The site on this phage head-tail joining protein, from an unclassified Bradyrhizobium phage, posed a mixed chemical problem. Its helices offered a greasy surface of leucine, isoleucine and alanine, but acids (Asp11, Glu38) and arginines (Arg44, Arg45) were set among those side chains, and a polar loop with Thr55 and Ser56 lay alongside. A binder had to cover the grease without burying a charge unpaired. The binder was a nanobody, numbered here sequentially along the chain. Structures and outcomes alike were computed; nothing was measured at the bench.

Target sequence, possibly one domain of the protein: MWTKSDLDKLDAAIATGASSVQFGSGDNAHRTEFRSLEQMLTIRRLIIADVYGTTSPVTYVSHTRD
Starting nanobody, the first parent sequence: QVQLVESGGGLVQPRGSLRLSCAASGFLSIIDSISWYRQAPGKEREMVSTILIRNGVTNYSDSVKGRFTISRDNAKNTVYLHMNSLKPEDTAVYYCNAFYGDEHPWGQGTQVTVSS

Modelled complex:
Amino acid sequence: MWTKSDLDKLDAAIATGASSVQFGSGDNAHRTEFRSLEQMLTIRRLIIADVYGTTSPVTYVSHTRD
Amino acid sequence: QVQLVESGGGLVQPRGSLRLSCAASGFLSIIDSISWYRQAPGKEREMVSTILIRNGVTNYSDSVKGRFTISRDNAKNTVYLHMNSLKPEDTAVYYCNAFYGDEHPWGQGTQVTVSS
């Protein structure tokens, strides 16, 4: 299960050109090495889906009635 | 079903400048990221620059850092690649690519040629 903190860490790595990202915290921390920016962007989509509960960025701008 | 159209390529002198455009057929705000790639004859396609649309975070390959700038204009649904200090080594077809949900559409490409 991905978190907002994981998204922030991944985006920071993208900004700096780093290919290694430490996800999680405390005893659950783990380091992932990415082979490419394409792989990072692919994983990034999975993180967005967990954190925001959808595959569409439009959901962030308008609240669903549910 | 986002479509991407690149434009702005052409012939330019060394140390010249050029601005490429990647126009999206829908709202830019629904796209996760836009990336520029390039492919020179006989070489593999390589990443040039990426912008994360939601937060404006940018990334650049080492070969273009300090020379190229990626930016966006949400009102025009367009991402730009501003290329300065151009070198013959920058000669390539430049493509934009979007991450839109599970779809990863590509544009058709625009040729940039820097004379030697």

In the starting model, the nanobody's Asp32 paired with target Arg45, Leu52 lay against Asp11, Ile14 and Arg44, and Asn55 hydrogen-bonded to Asp11. Tyr37 and Met47, both framework residues, rested on Glu38 and Leu37.

The first mutant carried N59W, in CDR2. Asn59 had hydrogen-bonded to the backbone of target Ile14 and lain against the same residue. With N59W, the binder was predicted to hold the target more firmly, and the replacement was kept. Trp59 gave up the Ile14 contacts and rested on Leu37 instead. A large aromatic surface probably suited that leucine, enough here to offset the lost hydrogen bond.

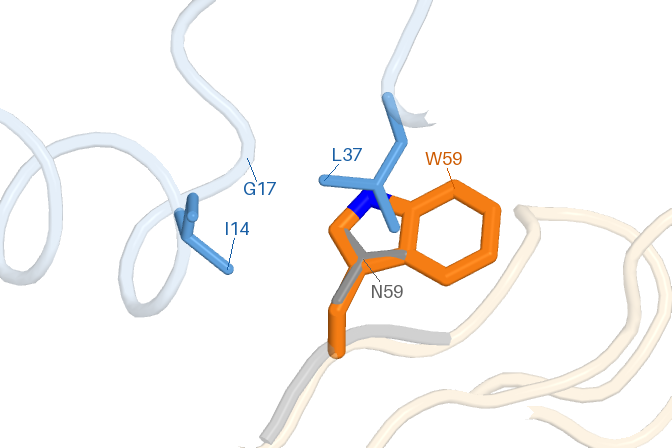
N59W, with the old side chain in gray, the new one in orange and target residues Ile14, Gly17 and Leu37 in blue. In every panel, a dashed line is a polar contact in that particular model; only those that persist from model to model count as bonds in the text.

The next mutant carried S33T, in CDR1. Ser33 had made only marginal contact with target Leu41. The predicted binding outlook for S33T was negative, and the parent sequence stayed as it was. Thr33 grazed Leu41 and Arg44, but the whole modelled pose shifted. The added methyl group may have been too much bulk for this spot, though the contacts alone do not settle it.

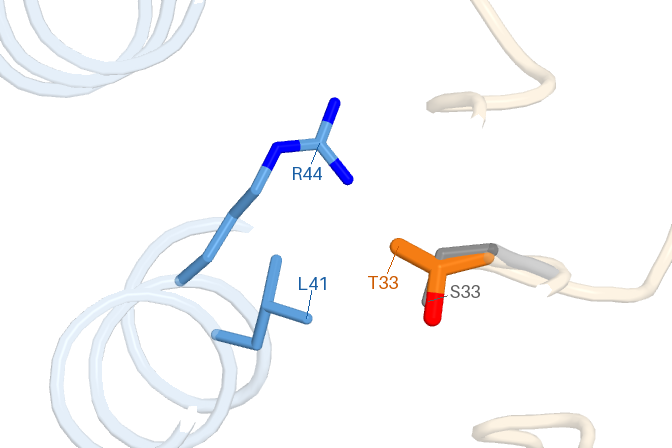
S33T, shown with target residues Leu41 and Arg44.

S35I came next, also in CDR1. Ser35, like Ser33, had only brushed target Leu41. By the run's predictions, S35I appeared to compromise binding, so the serine was retained. Ile35 did settle against Leu41, a greasy match that looks favorable in isolation. The contacts do not explain the loss; the cost may lie in fitting a bulkier side chain there.

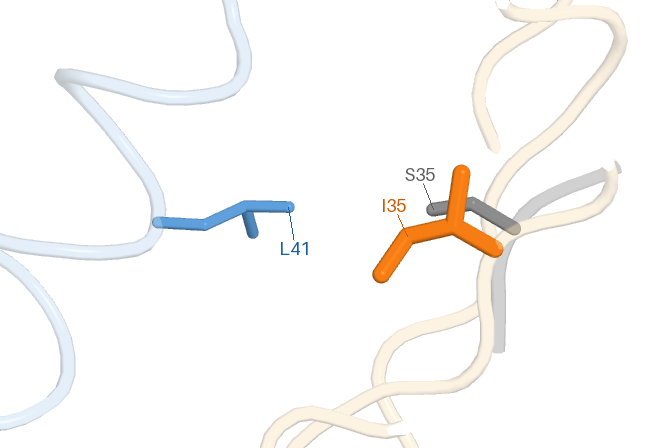
S35I, shown with target residue Leu41.

In the next mutant the replacement was V57A, in CDR2. Val57 had rested on target Ile14 and Ala15. With V57A, the binder was predicted to hold the target much less firmly, and the valine stayed. Ala57 only skimmed Ala15 and no longer reached Ile14. The likely reason is size: alanine was too short to keep the contact that valine had made.

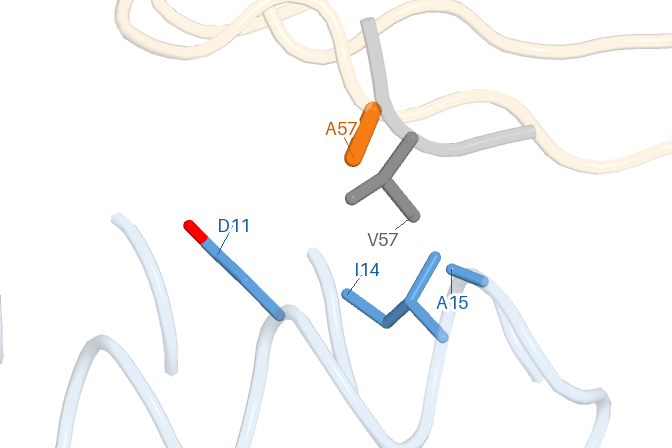
V57A, shown with target residues Asp11, Ile14 and Ala15.

L52Y followed, again in CDR2. Leu52 had lain against target Asp11, Ile14 and Arg44, touching grease and both kinds of charge. The predicted binding outlook for L52Y was strongly negative, and the leucine was retained. The model gave no trustworthy placement of the mutant on the target, so no new contacts can be described for Tyr52. Tyrosine is bulkier and more polar than leucine, and either property may have been unwelcome here.

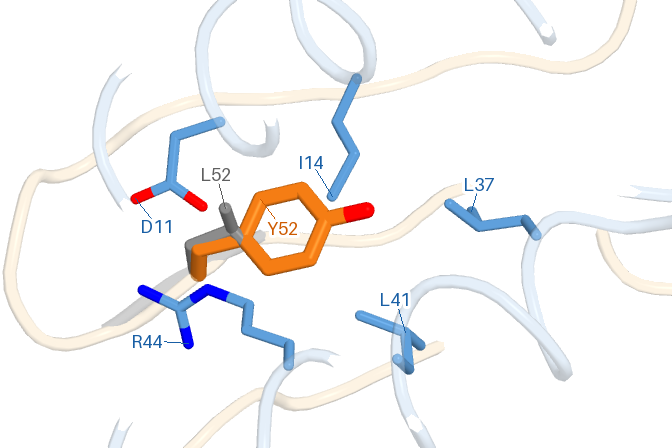
L52Y, laid onto the earlier pose, with target residues Asp11, Ile14, Leu37, Leu41 and Arg44.

The next mutant carried S29F, in CDR1. Ser29 had made no lasting contact with the target. By the run's predictions, S29F appeared to boost binding, and Phe29 entered the parent sequence beside Trp59. The new side chain rested on target Val61 and Arg65, beyond the original contact area. Phenylalanine probably helped by adding greasy surface against Val61 where serine had offered none.

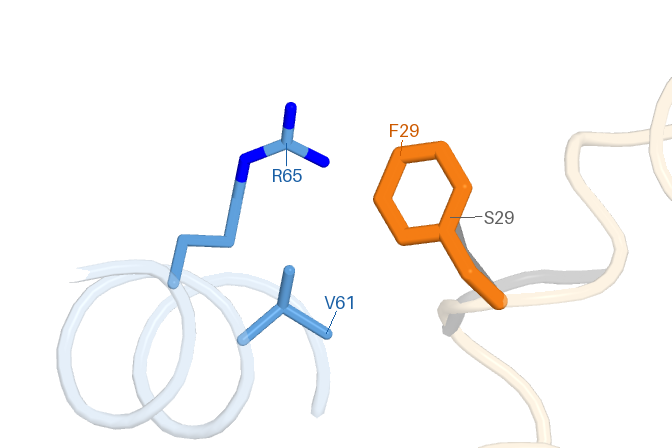
S29F, shown with target residues Val61 and Arg65.

G101F moved the work to CDR3. Gly101, with no side chain to offer, had come only marginally close to target Arg45 and Pro57. With G101F, the binder was predicted to hold the target more firmly, and this replacement too was kept. Phe101 lay against Arg45 and Ser56. Elsewhere the charge pairing was rearranged: the binder's Asp102 lost its salt bridge with Arg45 while Asp32 formed one, and Thr50 no longer rested on Leu41. The aromatic ring probably paid for itself through its contact with the long arginine side chain.

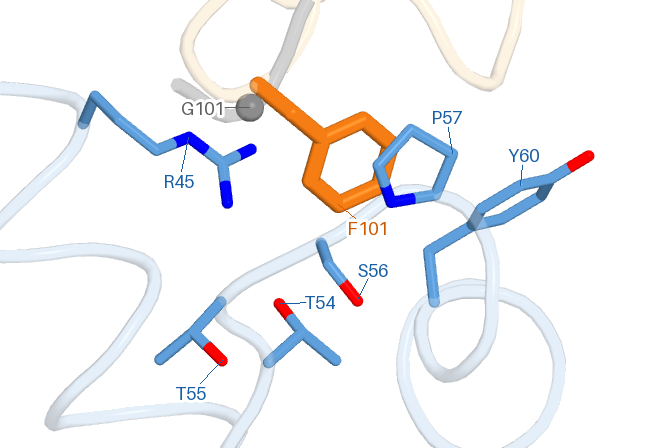
G101F, shown with target residues Arg45, Thr54, Thr55, Ser56, Pro57 and Tyr60.

The next mutant carried F99Y, two positions earlier in CDR3. Phe99 had rested on target Leu41. The predicted binding outlook for F99Y was neutral, and phenylalanine stayed in the parent sequence. Tyr99 rested on the same leucine. The aromatic ring was preserved, and the added hydroxyl apparently brought neither a clear benefit nor a clear cost.

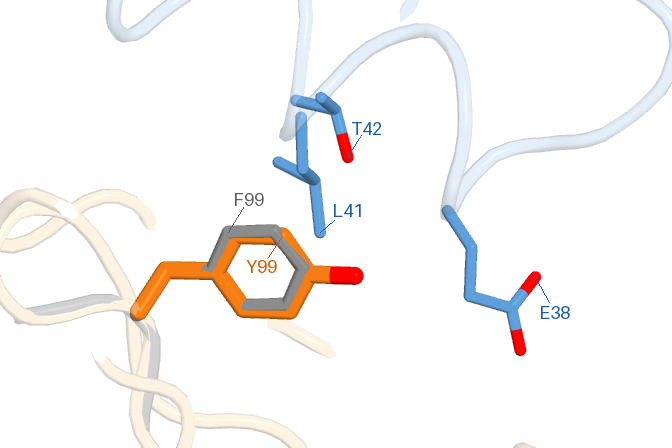
F99Y, shown with target residues Glu38, Leu41 and Thr42.

T50D was next, in CDR2. Thr50 by now made only light contact with target Leu37 and Leu41. By the run's predictions, T50D appeared to compromise binding severely, and the threonine was retained. No reliable pose emerged, so the fate of Asp50 at the interface is unknown. A plausible cause is the negative charge, which would sit poorly beside two leucines.

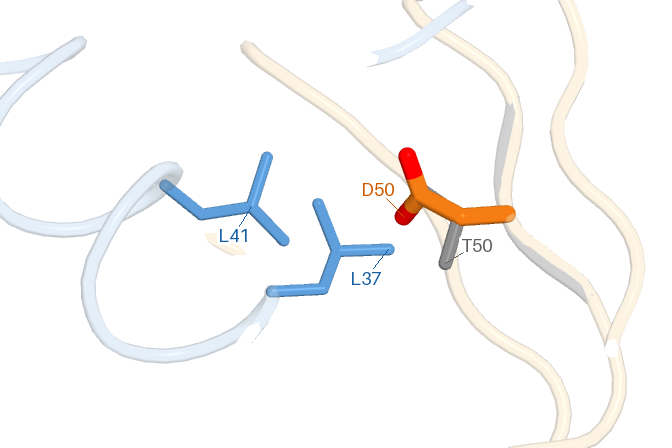
T50D, laid onto the earlier pose, with target residues Leu37 and Leu41.

The next mutant carried Y100L, in CDR3. Tyr100 had made no steady contact with the target. With Y100L, the binder was nevertheless predicted to hold the target much less firmly, and the tyrosine stayed. Leu100 merely grazed target Arg45. Asp32 now also lay against Ile48 and Trp59 against Ile14, but framework Tyr37 lost both its hydrogen bond to Glu38 and its packing there. That loss may account for part of the drop, with Tyr100 perhaps supporting the interface indirectly.

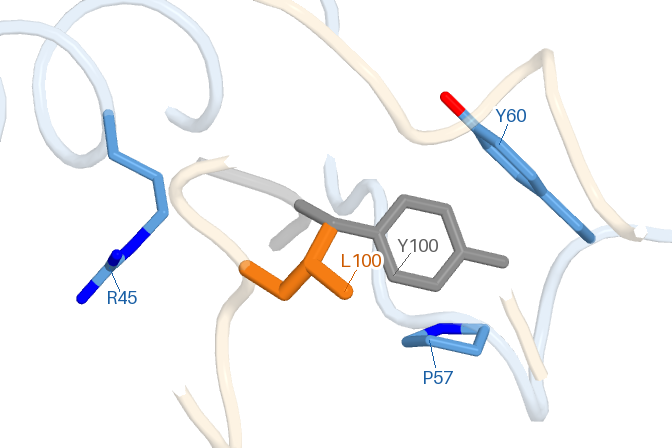
Y100L, shown with target residues Arg45, Pro57 and Tyr60.

I30L returned to CDR1. Ile30 had rested on target Val58 in the starting model, but in the current parent sequence it made no steady contact. The predicted binding outlook for I30L was neutral, and the isoleucine was kept. Leu30 reached Pro57 and Val61, and Phe29 also lay on Val61. Meanwhile the binder's Arg54 came close to target Arg44 and Arg45, a repulsive arrangement that may have offset the added greasy contact.

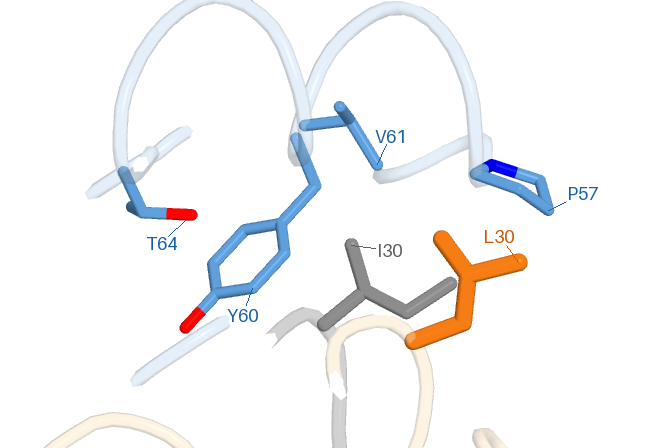
I30L, shown with target residues Pro57, Tyr60, Val61 and Thr64.

Y100W was a second replacement at a position already tried. Tyr100 still had no steady target contact of its own. By the run's predictions, Y100W appeared to compromise binding severely, and the parent sequence again kept its tyrosine. Trp100 gained a hydrogen bond from its backbone to target Arg45, Trp59 touched Ile14 and Phe99 touched Glu38. Against that, Asp32 lost its salt bridge with Arg45, and Tyr37 again lost its hydrogen bond and packing with Glu38. Both mutants at this position shared the Tyr37 loss, which strengthens the suspicion that Tyr100 helps keep that contact in place.

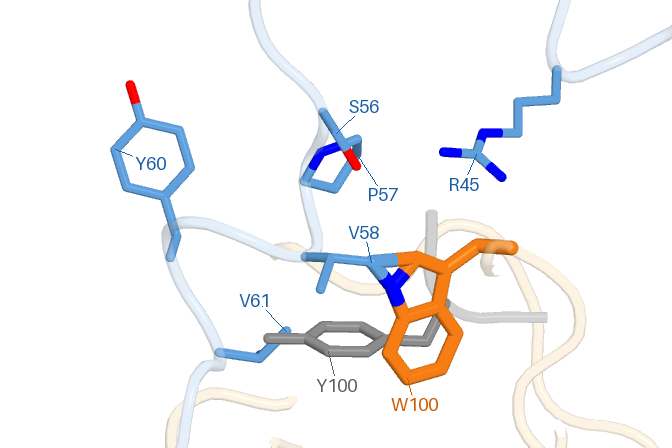
Y100W, shown with target residues Arg45, Ser56, Pro57, Val58, Tyr60 and Val61.

L52N brought a second replacement to position 52. Leu52 still lay against target Asp11, Ile14 and Arg44. With L52N, the binder was predicted to hold the target much less firmly, and leucine was retained. As with L52Y, no dependable pose resulted, so there are no contacts to report. Asparagine is smaller and polar, a poor substitute for greasy surface against Ile14.

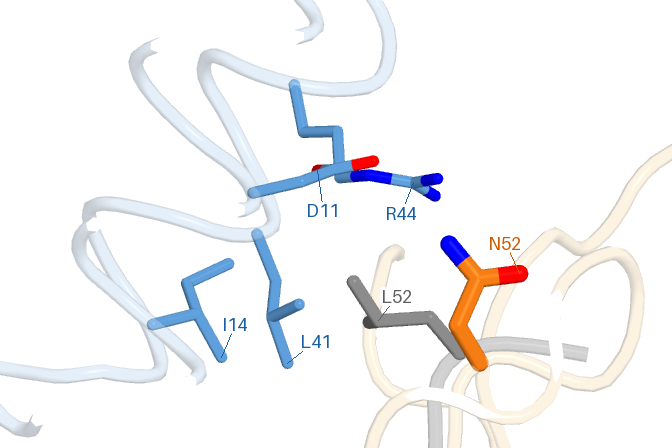
L52N, laid onto the earlier pose, with target residues Asp11, Ile14, Leu41 and Arg44.

W59N put the starting residue back at position 59, now with Phe29 and Phe101 present. Trp59 had rested on target Leu37. The predicted binding outlook for W59N was neutral, and tryptophan stayed. Asn59 recovered its hydrogen bond to the backbone of Ile14 and also lay against Leu37, although the binder's Arg54 came close to target Arg45. The earlier advantage of tryptophan therefore seemed to depend on its surroundings: here asparagine touched Leu37 as well.

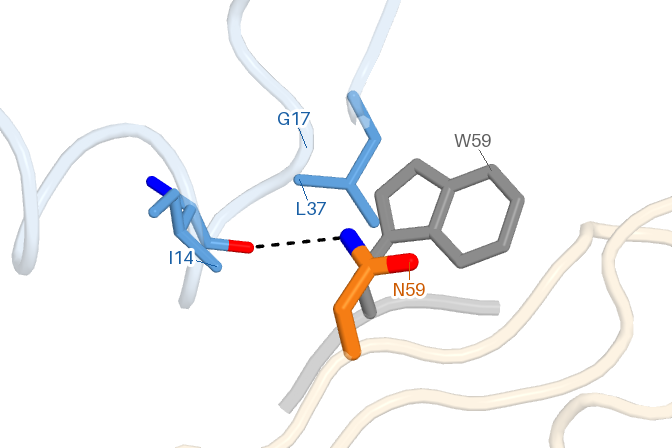
W59N, shown with target residues Ile14, Gly17 and Leu37.

V57K revisited position 57. Val57 now rested on target Ala15 alone. By the run's predictions, V57K appeared to be neutral, and valine was kept. Lys57 lay against Asp11 and Ala15, Asp32 gained a backbone hydrogen bond to Arg44, and Trp59 touched Ile14. Unlike alanine, lysine was long enough to hold the Ala15 contact, and its positive charge probably sat comfortably near Asp11.

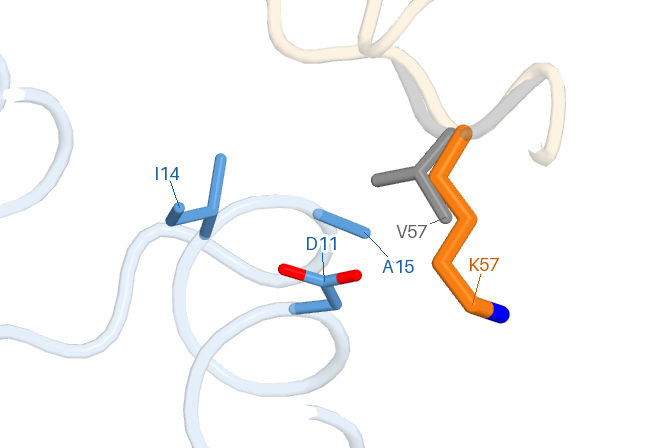
V57K, shown with target residues Asp11, Ile14 and Ala15.

F99V tested a smaller greasy side chain in CDR3. Phe99 had rested on target Leu41. With F99V, the binder was predicted to hold the target just as firmly, and phenylalanine stayed. Val99 touched Leu41 and Arg45 only lightly, while Thr50 regained its contact with Leu41. That compensation may explain why the lost ring cost so little, even with the binder's Arg54 near target Arg45.

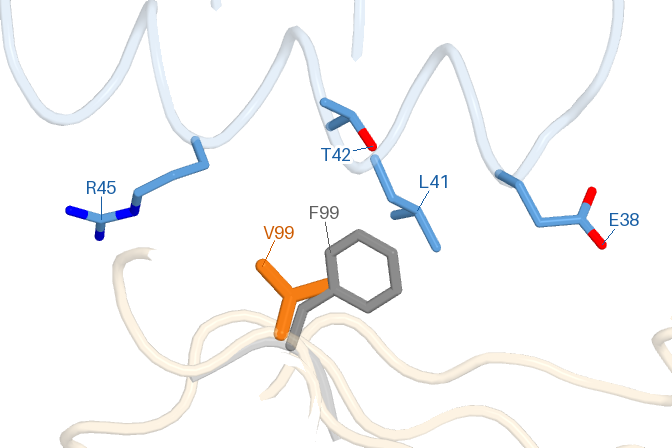
F99V, shown with target residues Glu38, Leu41, Thr42 and Arg45.

I30T was the second replacement at position 30. Ile30 had no steady target contact. The predicted binding outlook for I30T was neutral, and the parent sequence was unchanged. Thr30 found no steady contact either, and the binder's Arg54 approached target Arg45. A side chain largely clear of the target could probably change polarity at little cost.

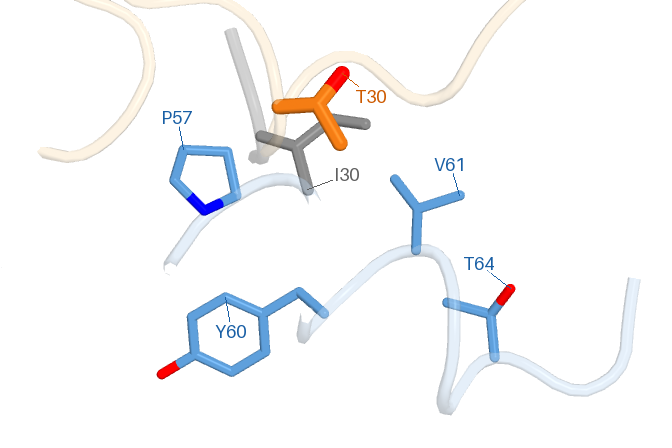
I30T, shown with target residues Pro57, Tyr60, Val61 and Thr64.

F101W exchanged one aromatic residue for another in CDR3. Phe101 had lain against target Arg45 and Ser56. By the run's predictions, F101W appeared to be neutral, and phenylalanine remained. Trp101 rested on Arg45 and Thr55, with the binder's Arg54 again near Arg45. Either ring could cover the arginine, so the larger one probably added little.

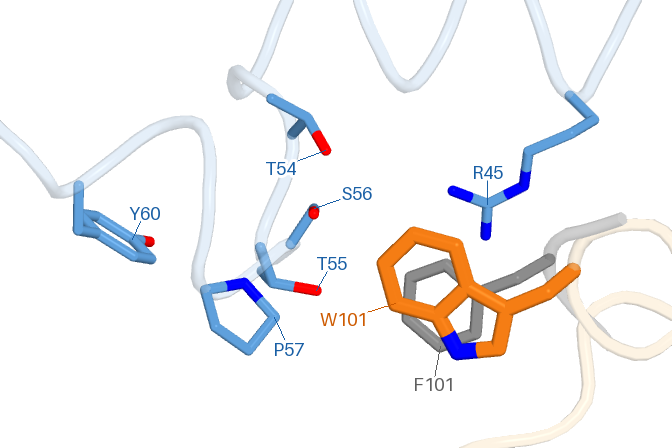
F101W, shown with target residues Arg45, Thr54, Thr55, Ser56, Pro57 and Tyr60.

The best design was therefore the parent sequence carrying N59W, S29F and G101F, predicted to bind far better than the starting nanobody: QVQLVESGGGLVQPRGSLRLSCAASGFLFIIDSISWYRQAPGKEREMVSTILIRNGVTWYSDSVKGRFTISRDNAKNTVYLHMNSLKPEDTAVYYCNAFYFDEHPWGQGTQVTVSS

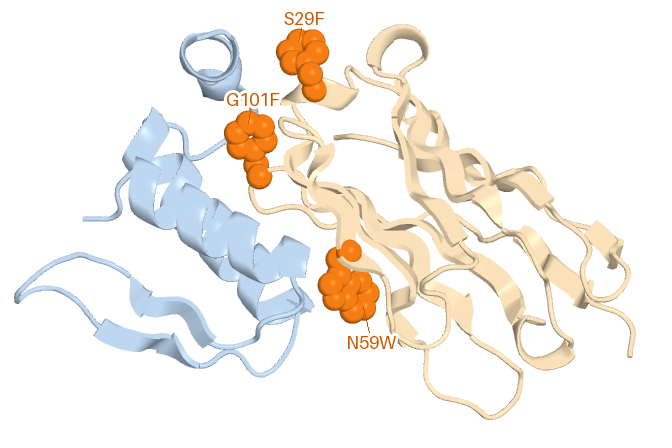
The whole final complex, target in pale blue and binder in pale orange, with the side chains that differ from the start as orange spheres.

Taken together, the predictions favor a binder that keeps a greasy, leucine-sized side chain at position 52, against Asp11, Ile14 and Arg44; both polar replacements there fared very badly. Position 57 needs reach, from valine or lysine, and alanine falls short. Position 101 favors an aromatic ring over Arg45, and position 29 favors phenylalanine against Val61 and Arg65. Position 59 accepts tryptophan or asparagine in the final setting, and position 99 accepts phenylalanine, tyrosine or valine. Position 30 is equally tolerant.

Tyr100 is best left alone despite lacking a steady contact, as are the small serines at 33 and 35. An acid at position 50, facing leucines, is to be avoided. In the final model, Asp32 pairs with Arg45, Asn55 hydrogen-bonds to Asp11, and Tyr37 does the same with Glu38. None of these three was itself replaced, so their importance is inferred from the contacts alone.